# Fitting a minibinder to an Actinomycetes toxin-antitoxin repressor

A surface that mixes exposed hydrocarbon with acidic side chains asks a binder to cover the greasy parts while leaving the charges access to water or a polar partner. That was the problem at this site on a cytotoxic translational repressor of a toxin-antitoxin stability system from Actinomycetes. No experiments stood behind the structures or binding outcomes described here; all were computed predictions.

Target sequence, possibly one domain of the protein: MTWPAASRKDHLRFCENEGWQEVGRATGGRVNHYLTFQLPLPDGRVLRTRISDPPNKDTYGAGLWKRILRDQLDVDEAAFWACVRDNVPPPRGMPTPERESIPVDLYRLLIGKAGLSEREVSAMTRDEAITAVATYWSRGE

Starting 65-residue minibinder: DESLAELIRRLRKYGRKARIYRYAYYFLLREYRRLAGLSGAARRREERKLRAIARAYLRQAEKEQ

Folding the sequences together gives this model.
């Protein structure tokens, strides 16, 4: 699917919705023509992005925007627009669990609290285990 | 009624604190994107299931505060 060209206003909206922090704000003049934002991630990285000040409705060229997405925001186009339009947090900065293994935390919860057998839990995918825990907690109310 | 997007956003902070909420958070994000391939009743049905999952995790996380 073709995504619309992103404007400087869209870029700002993304930072606002994800909760980026403005840094190095110059209050004394017109020398700094950029807003700079930082986002500390749980994995220890600190993302940094810059937007022309004031952010307007002018769009980025495709090549520049691709580099901004990759190098500054660390998101794909779909995640960018989901954040801007739907306020959905982008999926990075948290370690992605290994696919196809059941983390020991889920395993212990299902056996120890939900009363499932080791055989039942060992036959589950990670997605099934996540869903089973939700079912268990839903019965508690 | 909170939307699925709102529920996922609320779950994010608990995912930063504990692994069990992080697994659910990433699962819900992936499933949220898959909804783009669905429409009509199928989309509404899947979204309703995902909201129920998100609410269960949020309720538990908030009880643990």
């Amino acid at each position: 699917m073709t995504w619309p060209a992103a404007s400087r206003k869209d870029h700002l909206r993304f930072c606002e919705n994800e909760g980026w922090q403005e840094v190095g704000r110059a209050t004394g003049g017109r020398v700094n023509h950029y807003l700079t934002f930082q986002l500390p991630l749980p994995d220890g990285r600190v993302l940094r992005t810059r937007i022309s000040d004031p952010p307007n409705k002018d769009t980025y060229g495709a090549g520049l925007w691709k580099r901004i997405l990759r190098d500054q925001l660390d998101v794909d186009e779909a995640a960018f627009w989901a954040c801007v339009r739907d306020n959905v947090p982008p999926p990075r900065g948290m370690p992605t669990p290994e696919r196809e293994s059941i983390p020991v935390d889920l395993y212990r919860l299902l056996i120890g609290k939900a009363g499932l057998s080791e055989r039942e839990v060992s036959a589950m995918t990670r997605d099934e285990a996540i869903t089973a825990v939700a079912t268990y907690w839903s019965r508690g109310e | 009624d909170e939307s699925l997007a709102e529920l996922i956003r609320r779950l994010r902070k608990y995912g930063r604190k504990a692994r069990i909420y992080r697994y659910a958070y990433y699962f819900l994000l992936r499933e949220y994107r898959r909804l783009a391939g669905l429409s009509g009743a199928a989309r509404r049905r899947e979204e309703r299931k995902l909201r129920a999952i998100a609410r269960a995790y949020l309720r538990q996380a908030e009880k643990e505060q």

In the starting model, binder helix 1 met the target loop around N87 and P89. Helix 2 reached both that loop and the target helices carrying L106 and I130, while helix 3 lay against target A134 and W137. Each design was made by swapping residues in the best binder so far, called the reference, and was compared with it.

## Helix 2 at target D127, and the binder's N-terminus

The first design combined R9F, F27N and L29K. Binder R9 had rested against target N87 and P89, F27 against D127 and I130, and L29 against P91. The prediction classed this mutant as strongly affinity-reducing. No reliable bound arrangement emerged. Putting polar groups at hydrophobic contacts may have been costly, though the effect of R9F could not be separated out.

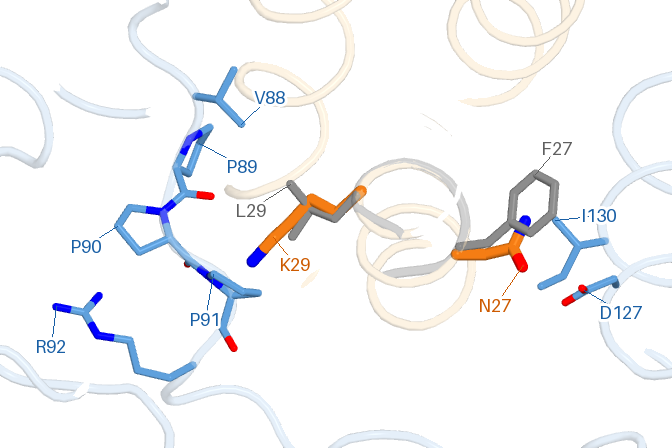
F27N and L29K laid onto the earlier pose near target V88 to R92, D127 and I130, with old side chains gray, new ones orange and target residues blue. Dashes in these pictures mark polar contacts in a single prediction; the description keeps to bonds found in a majority of the models.

F27M alone replaced the ring that lay against target D127 and I130. Against the reference, this variant won on predicted affinity. M27 kept the same partners, while binder Y23 lost its contact with target P97. A flexible, nonpolar methionine may have fitted this spot more comfortably than a rigid ring. The swap was carried forward.

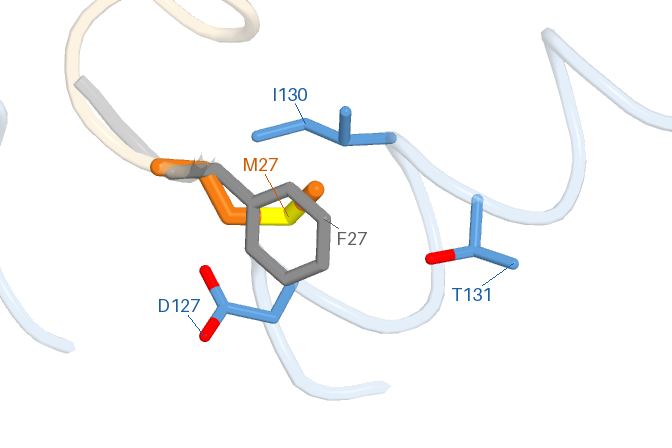
F27M beside target D127, I130 and T131.

E2L changed a residue near the binder's N-terminus that had no stable contact with the target. The swap was expected to leave affinity essentially intact. Leucine found no partner either, which probably explained the indifference, and E2 was retained.

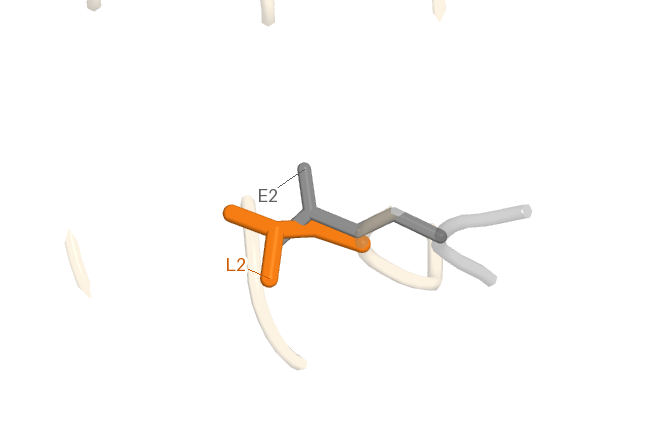
E2L, with no target residue near enough to be drawn.

D1S, Y21F and E31K came together. Binder D1 had been clear of the target, Y21 had grazed target W137, and E31 had held its negative charge close to target D127. As a result of these swaps, predicted affinity was gained. S1 remained clear and F21 still grazed W137, but K31 now lay against D127 and formed a salt bridge with it. Turning repulsion into attraction was the likeliest explanation, although E31K was never tested alone. All three swaps entered the reference.

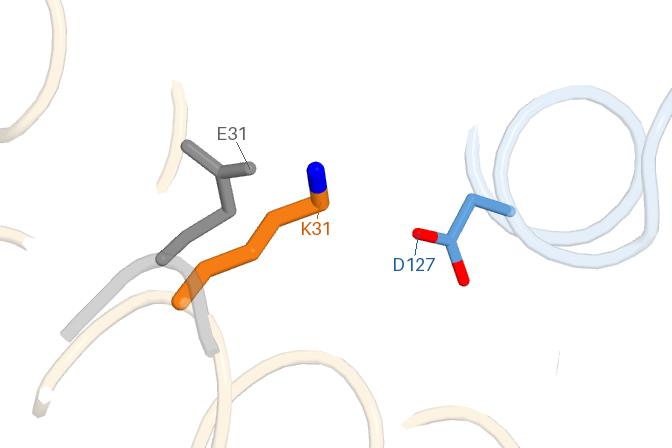
E31K beside target D127.

## The face around target L106, I130 and W137

The next design carried R19H, I20S and Q60V. Binder R19 had formed a salt bridge with target D105, I20 had nestled against L106 and W137, and Q60 had also leaned on W137. After these swaps, predicted affinity was far lower. The binder could not be placed with confidence. Serine offers little of isoleucine's hydrocarbon surface, so poorer coverage of the greasy patch was plausible, but either companion swap could have contributed.

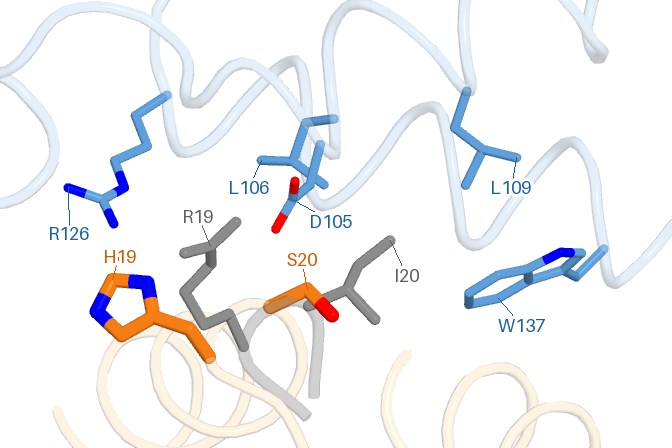
R19H and I20S laid onto the earlier pose, with target D105, L106, L109 and W137.

R19Q, Y57H and R59K were tried together. Binder R19 had paired with target D105, and R59 had brushed S138. Y57 had donated a hydrogen bond to the target backbone at I130 while contacting I130, V133, A134 and W137. This entry was a predicted regression from the reference. H57 kept the hydrogen bond but lost V133 and A134, Q19 only skimmed P103 and D105, and K59 had no lasting partner. Elsewhere, binder I20 gained target D105 and binder A36 gained target W3, while Y23 lost L106. The smaller, more polar ring at 57 may have covered the target helix less well.

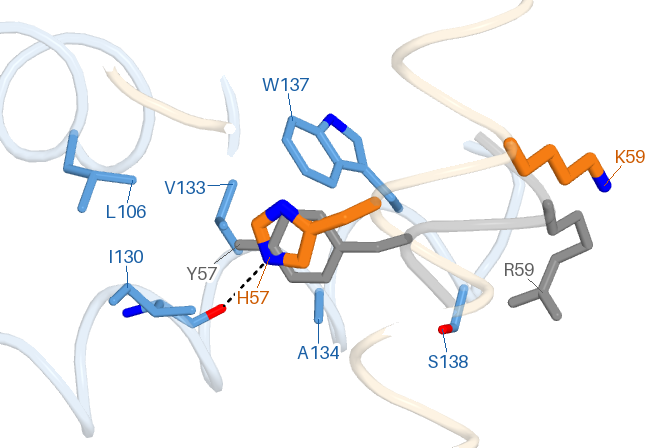
Y57H and R59K near target I130, V133, A134, W137 and S138.

Another design combined R30Y, A56P and Y57D. Binder R30 had made a salt bridge with target D127, A56 had touched A134, and Y57 had spanned the helix from I130 to W137. The mutant was classed by prediction as severely affinity-reducing. With no trustworthy complex to inspect, each swap remained a suspect: tyrosine removed a complementary charge, proline tends to disrupt helices, and aspartate put a charge where a ring had covered nonpolar surface.

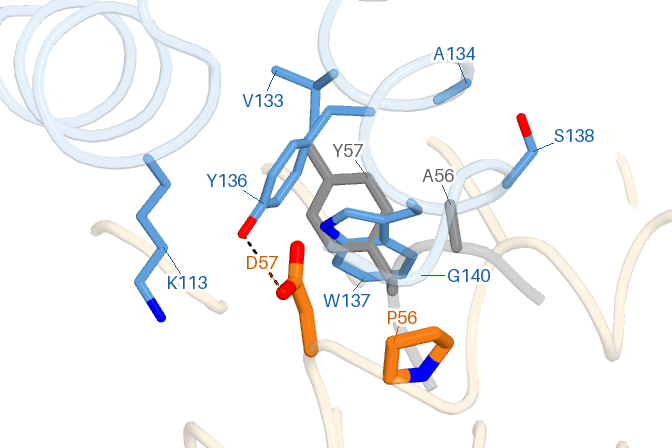
Y57D and A56P near target V133, A134, Y136 and W137.

Y23V, M27T and K31H ran along one face of helix 2. Binder Y23 had contacted target P103, L106 and I130, M27 had met D127 and I130, and K31 had paired with D127. Against the reference, the variant lost heavily on predicted affinity. V23 exchanged L106 for R126, T27 kept only I130, and H31 made a hydrogen bond to D127 in place of the salt bridge. Binder R59 picked up target E141. The shorter side chains probably filled the interface less well, and beta-branched valine and threonine may also have weakened the helix.

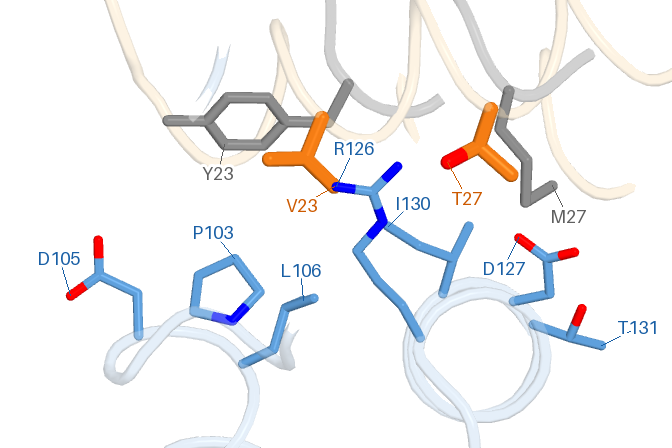
Y23V and M27T near target P103, L106, R126, D127 and I130.

## The early turns of helix 3

A41R changed a helix 3 alanine that had no persistent target contact. The swap was expected to leave affinity about where it was. Even the long arginine found no steady partner, suggesting that extra positive charge did little without an acid in reach. It was not kept.

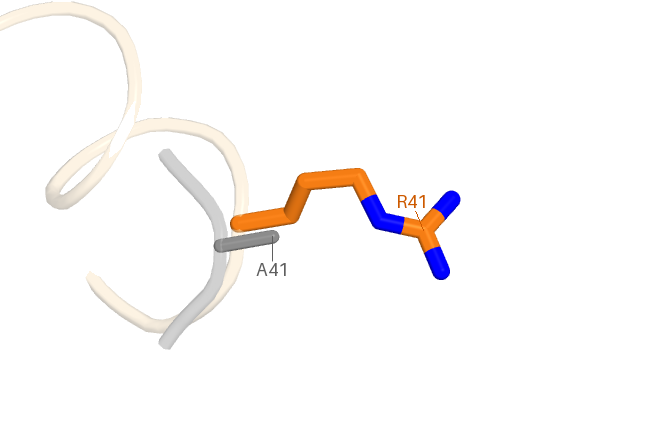
A41R, with no target residue close enough to show.

E46T removed an acid farther along the same helix, also out of contact with the target. Predicted affinity was neither appreciably gained nor lost. T46 likewise stayed off the interface. Unlike binder E31, this glutamate apparently had no repulsion to relieve, and the reference stood.

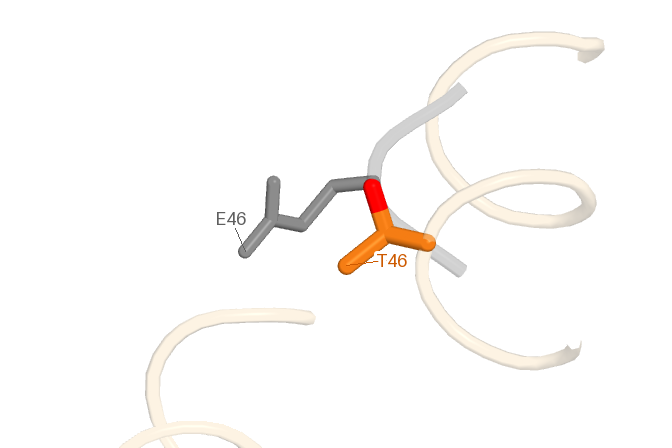
E46T, with no target residue within drawing distance.

## The proline-rich target loop and neighboring helices

A5W, Y23F and L29A were combined next. Binder A5 had touched target D86, Y23 had met P103, L106 and I130, and L29 had lain across V88, P89 and P91. After these swaps, modelled affinity was lower. The binder shifted, leaving W5 without a stable contact and A29 just reaching target M94, although F23 kept its partners. Binder R9, R12 and Y26 lost target N87, P89 and M94, respectively, while Y26 gained P95 and R33 gained P89 and M94. Added bulk at 5 or lost bulk at 29 may have unseated the binder from the loop.

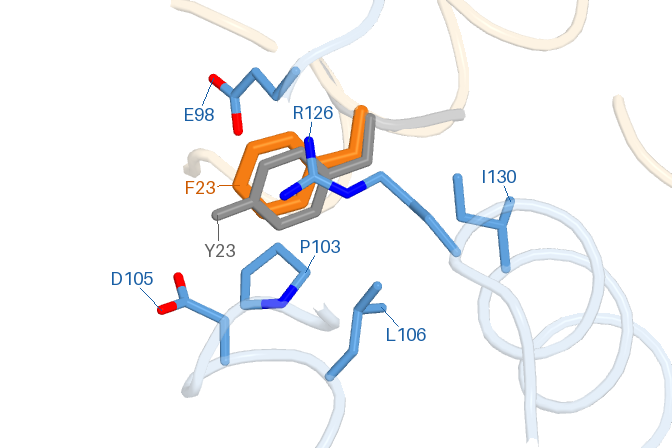
Y23F near target P103, D105, L106 and I130, with the old binder laid onto the new pose.

Y23F also appeared with A24L and Y26W. Alongside Y23's contacts with target P103, L106 and I130, binder A24 had lightly touched I130, and Y26 had rested on P91 and M94. This entry was a large predicted regression. F23 added target P97 and R126, L24 pressed against I130 and W137, and W26 traded M94 for P97. Binder M27 and A36 also gained contacts, but R30 lost its salt bridge to target D127, R33 lost P91, and I53 lost T131. The larger side chains may have made their new contacts at the expense of the surrounding fit.

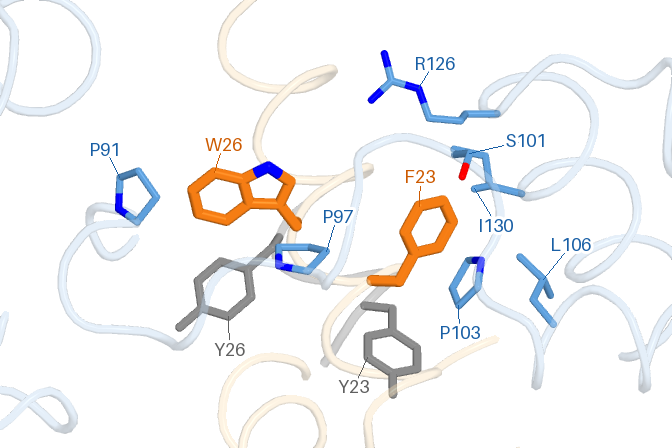
Y23F and Y26W near target P91, P97, P103, L106, R126 and I130.

M27H, Y57F and R59Y followed. Binder M27 had contacted target D127 and I130, Y57 had covered the I130 to W137 stretch and bonded to its backbone, and R59 had grazed S138. The computed classification was strongly affinity-reducing. No dependable binding mode was found. Phenylalanine lacks the hydroxyl needed for that hydrogen bond, and histidine is more polar and less flexible than methionine. Either could have mattered, but no swap was isolated.

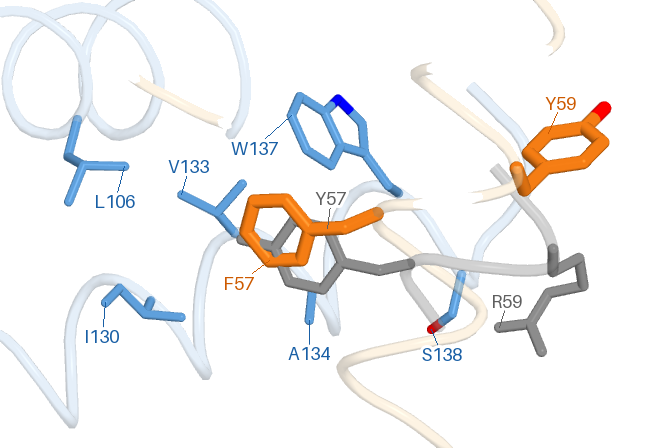
Y57F and R59Y near target I130, V133, A134, W137 and S138.

R59Y was then combined with I8Y and Y26R. Binder I8 and R59 had made only glancing contact with target V88 and S138, respectively, whereas Y26 had sat on P91 and M94. The variant lost to the reference on predicted affinity. None of the new side chains held a contact, the binder moved, and its A5, R9 and R12 left target D86, N87 and P89. Aromatic rings pair well with proline and methionine, so removing Y26 may have loosened the hold on this loop.

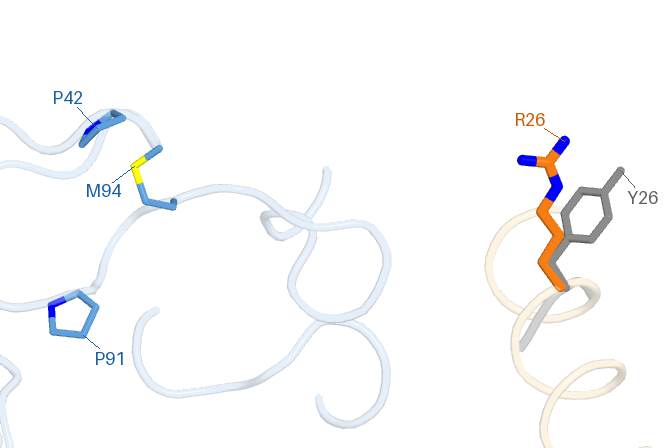
Y26R near target P42, P91 and M94.

## The start of helix 2, near target D105 and I130

G15A, R19S and L38M formed the next design. Binder G15 and L38 had no regular target partners, while R19 had made the salt bridge to target D105. Together, the swaps were expected to raise affinity. A15 and M38 remained off the interface, but S19 hydrogen-bonded to D105, and binder Y23 now touched and hydrogen-bonded to it too. Binder R9 gained a hydrogen bond to the target backbone at D86, while A5 lost D86 and R12 lost P89. The small serine may have made room for Y23 to reach the acid, and alanine may have steadied helix 1. Their shares were unresolved, and all three swaps were carried forward.

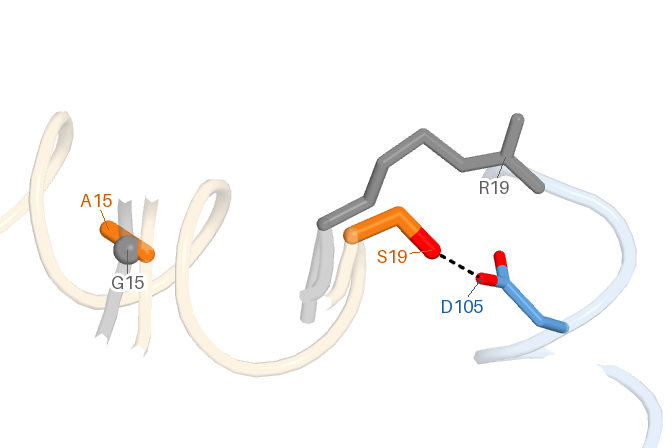
R19S and G15A, shown with target D105.

A24Y alone replaced the binder alanine that just reached target I130. As a result, a great deal of predicted affinity was lost. The model gave no convincing placement for the binder. Taken with the earlier design containing A24L, this suggested that position 24 had little room for a large side chain. The reference was retained.

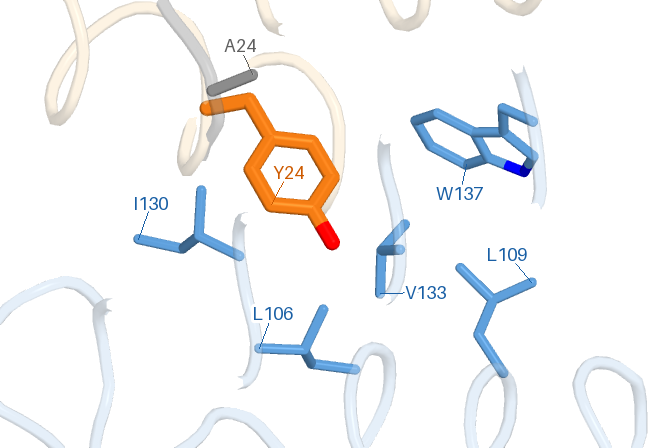
A24Y near target L106, L109, I130, V133 and W137.

## The interface as a whole

The best design carried D1S, G15A, R19S, Y21F, F27M, E31K and L38M. It was predicted to bind far better than the starting binder, and its interface was modelled with confidence.

Its sequence: SESLAELIRRLRKYARKASIFRYAYYMLLRKYRRLAGMSGAARRREERKLRAIARAYLRQAEKEQ

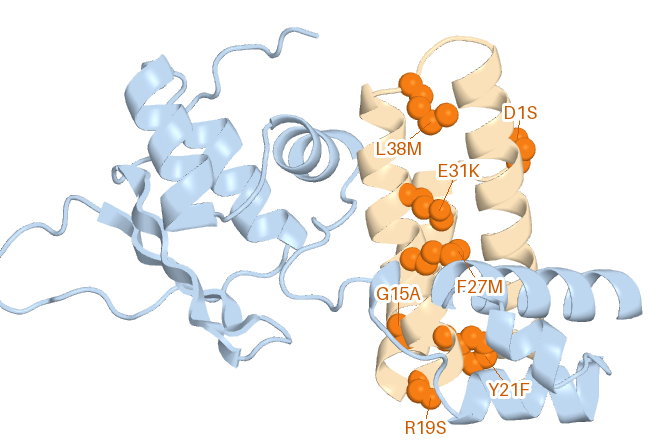
The whole final complex, with the target pale blue, the binder pale orange and side chains that differ from the start as orange spheres.

On the target's hydrophobic helical face, the predictions favored a flexible nonpolar side chain at binder position 27, a small one at 24, and tyrosine at 57, where the ring covered the helix and the hydroxyl could bond to its backbone. Binder I20, F21, Y23, I53, A56 and Q60 completed that coverage. Along the target loop, the favored designs kept tyrosine at 26 and leucine at 29, with R9 and Y32 hydrogen-bonding to target D86 in the best model.

For the target's acids, the predictions favored well-placed partners: positive R30 and K31 at D127, and the hydroxyls of S19 and Y23 at D105, where a salt bridge was dispensable. Binder R33 and R59 also paired with target D76 and E141. They argued against bulk at 24 and, less directly because swaps came in groups, against an acid at 31, proline at 56, and short or polar replacements for the main hydrophobic contacts. Single swaps away from the interface made little predicted difference.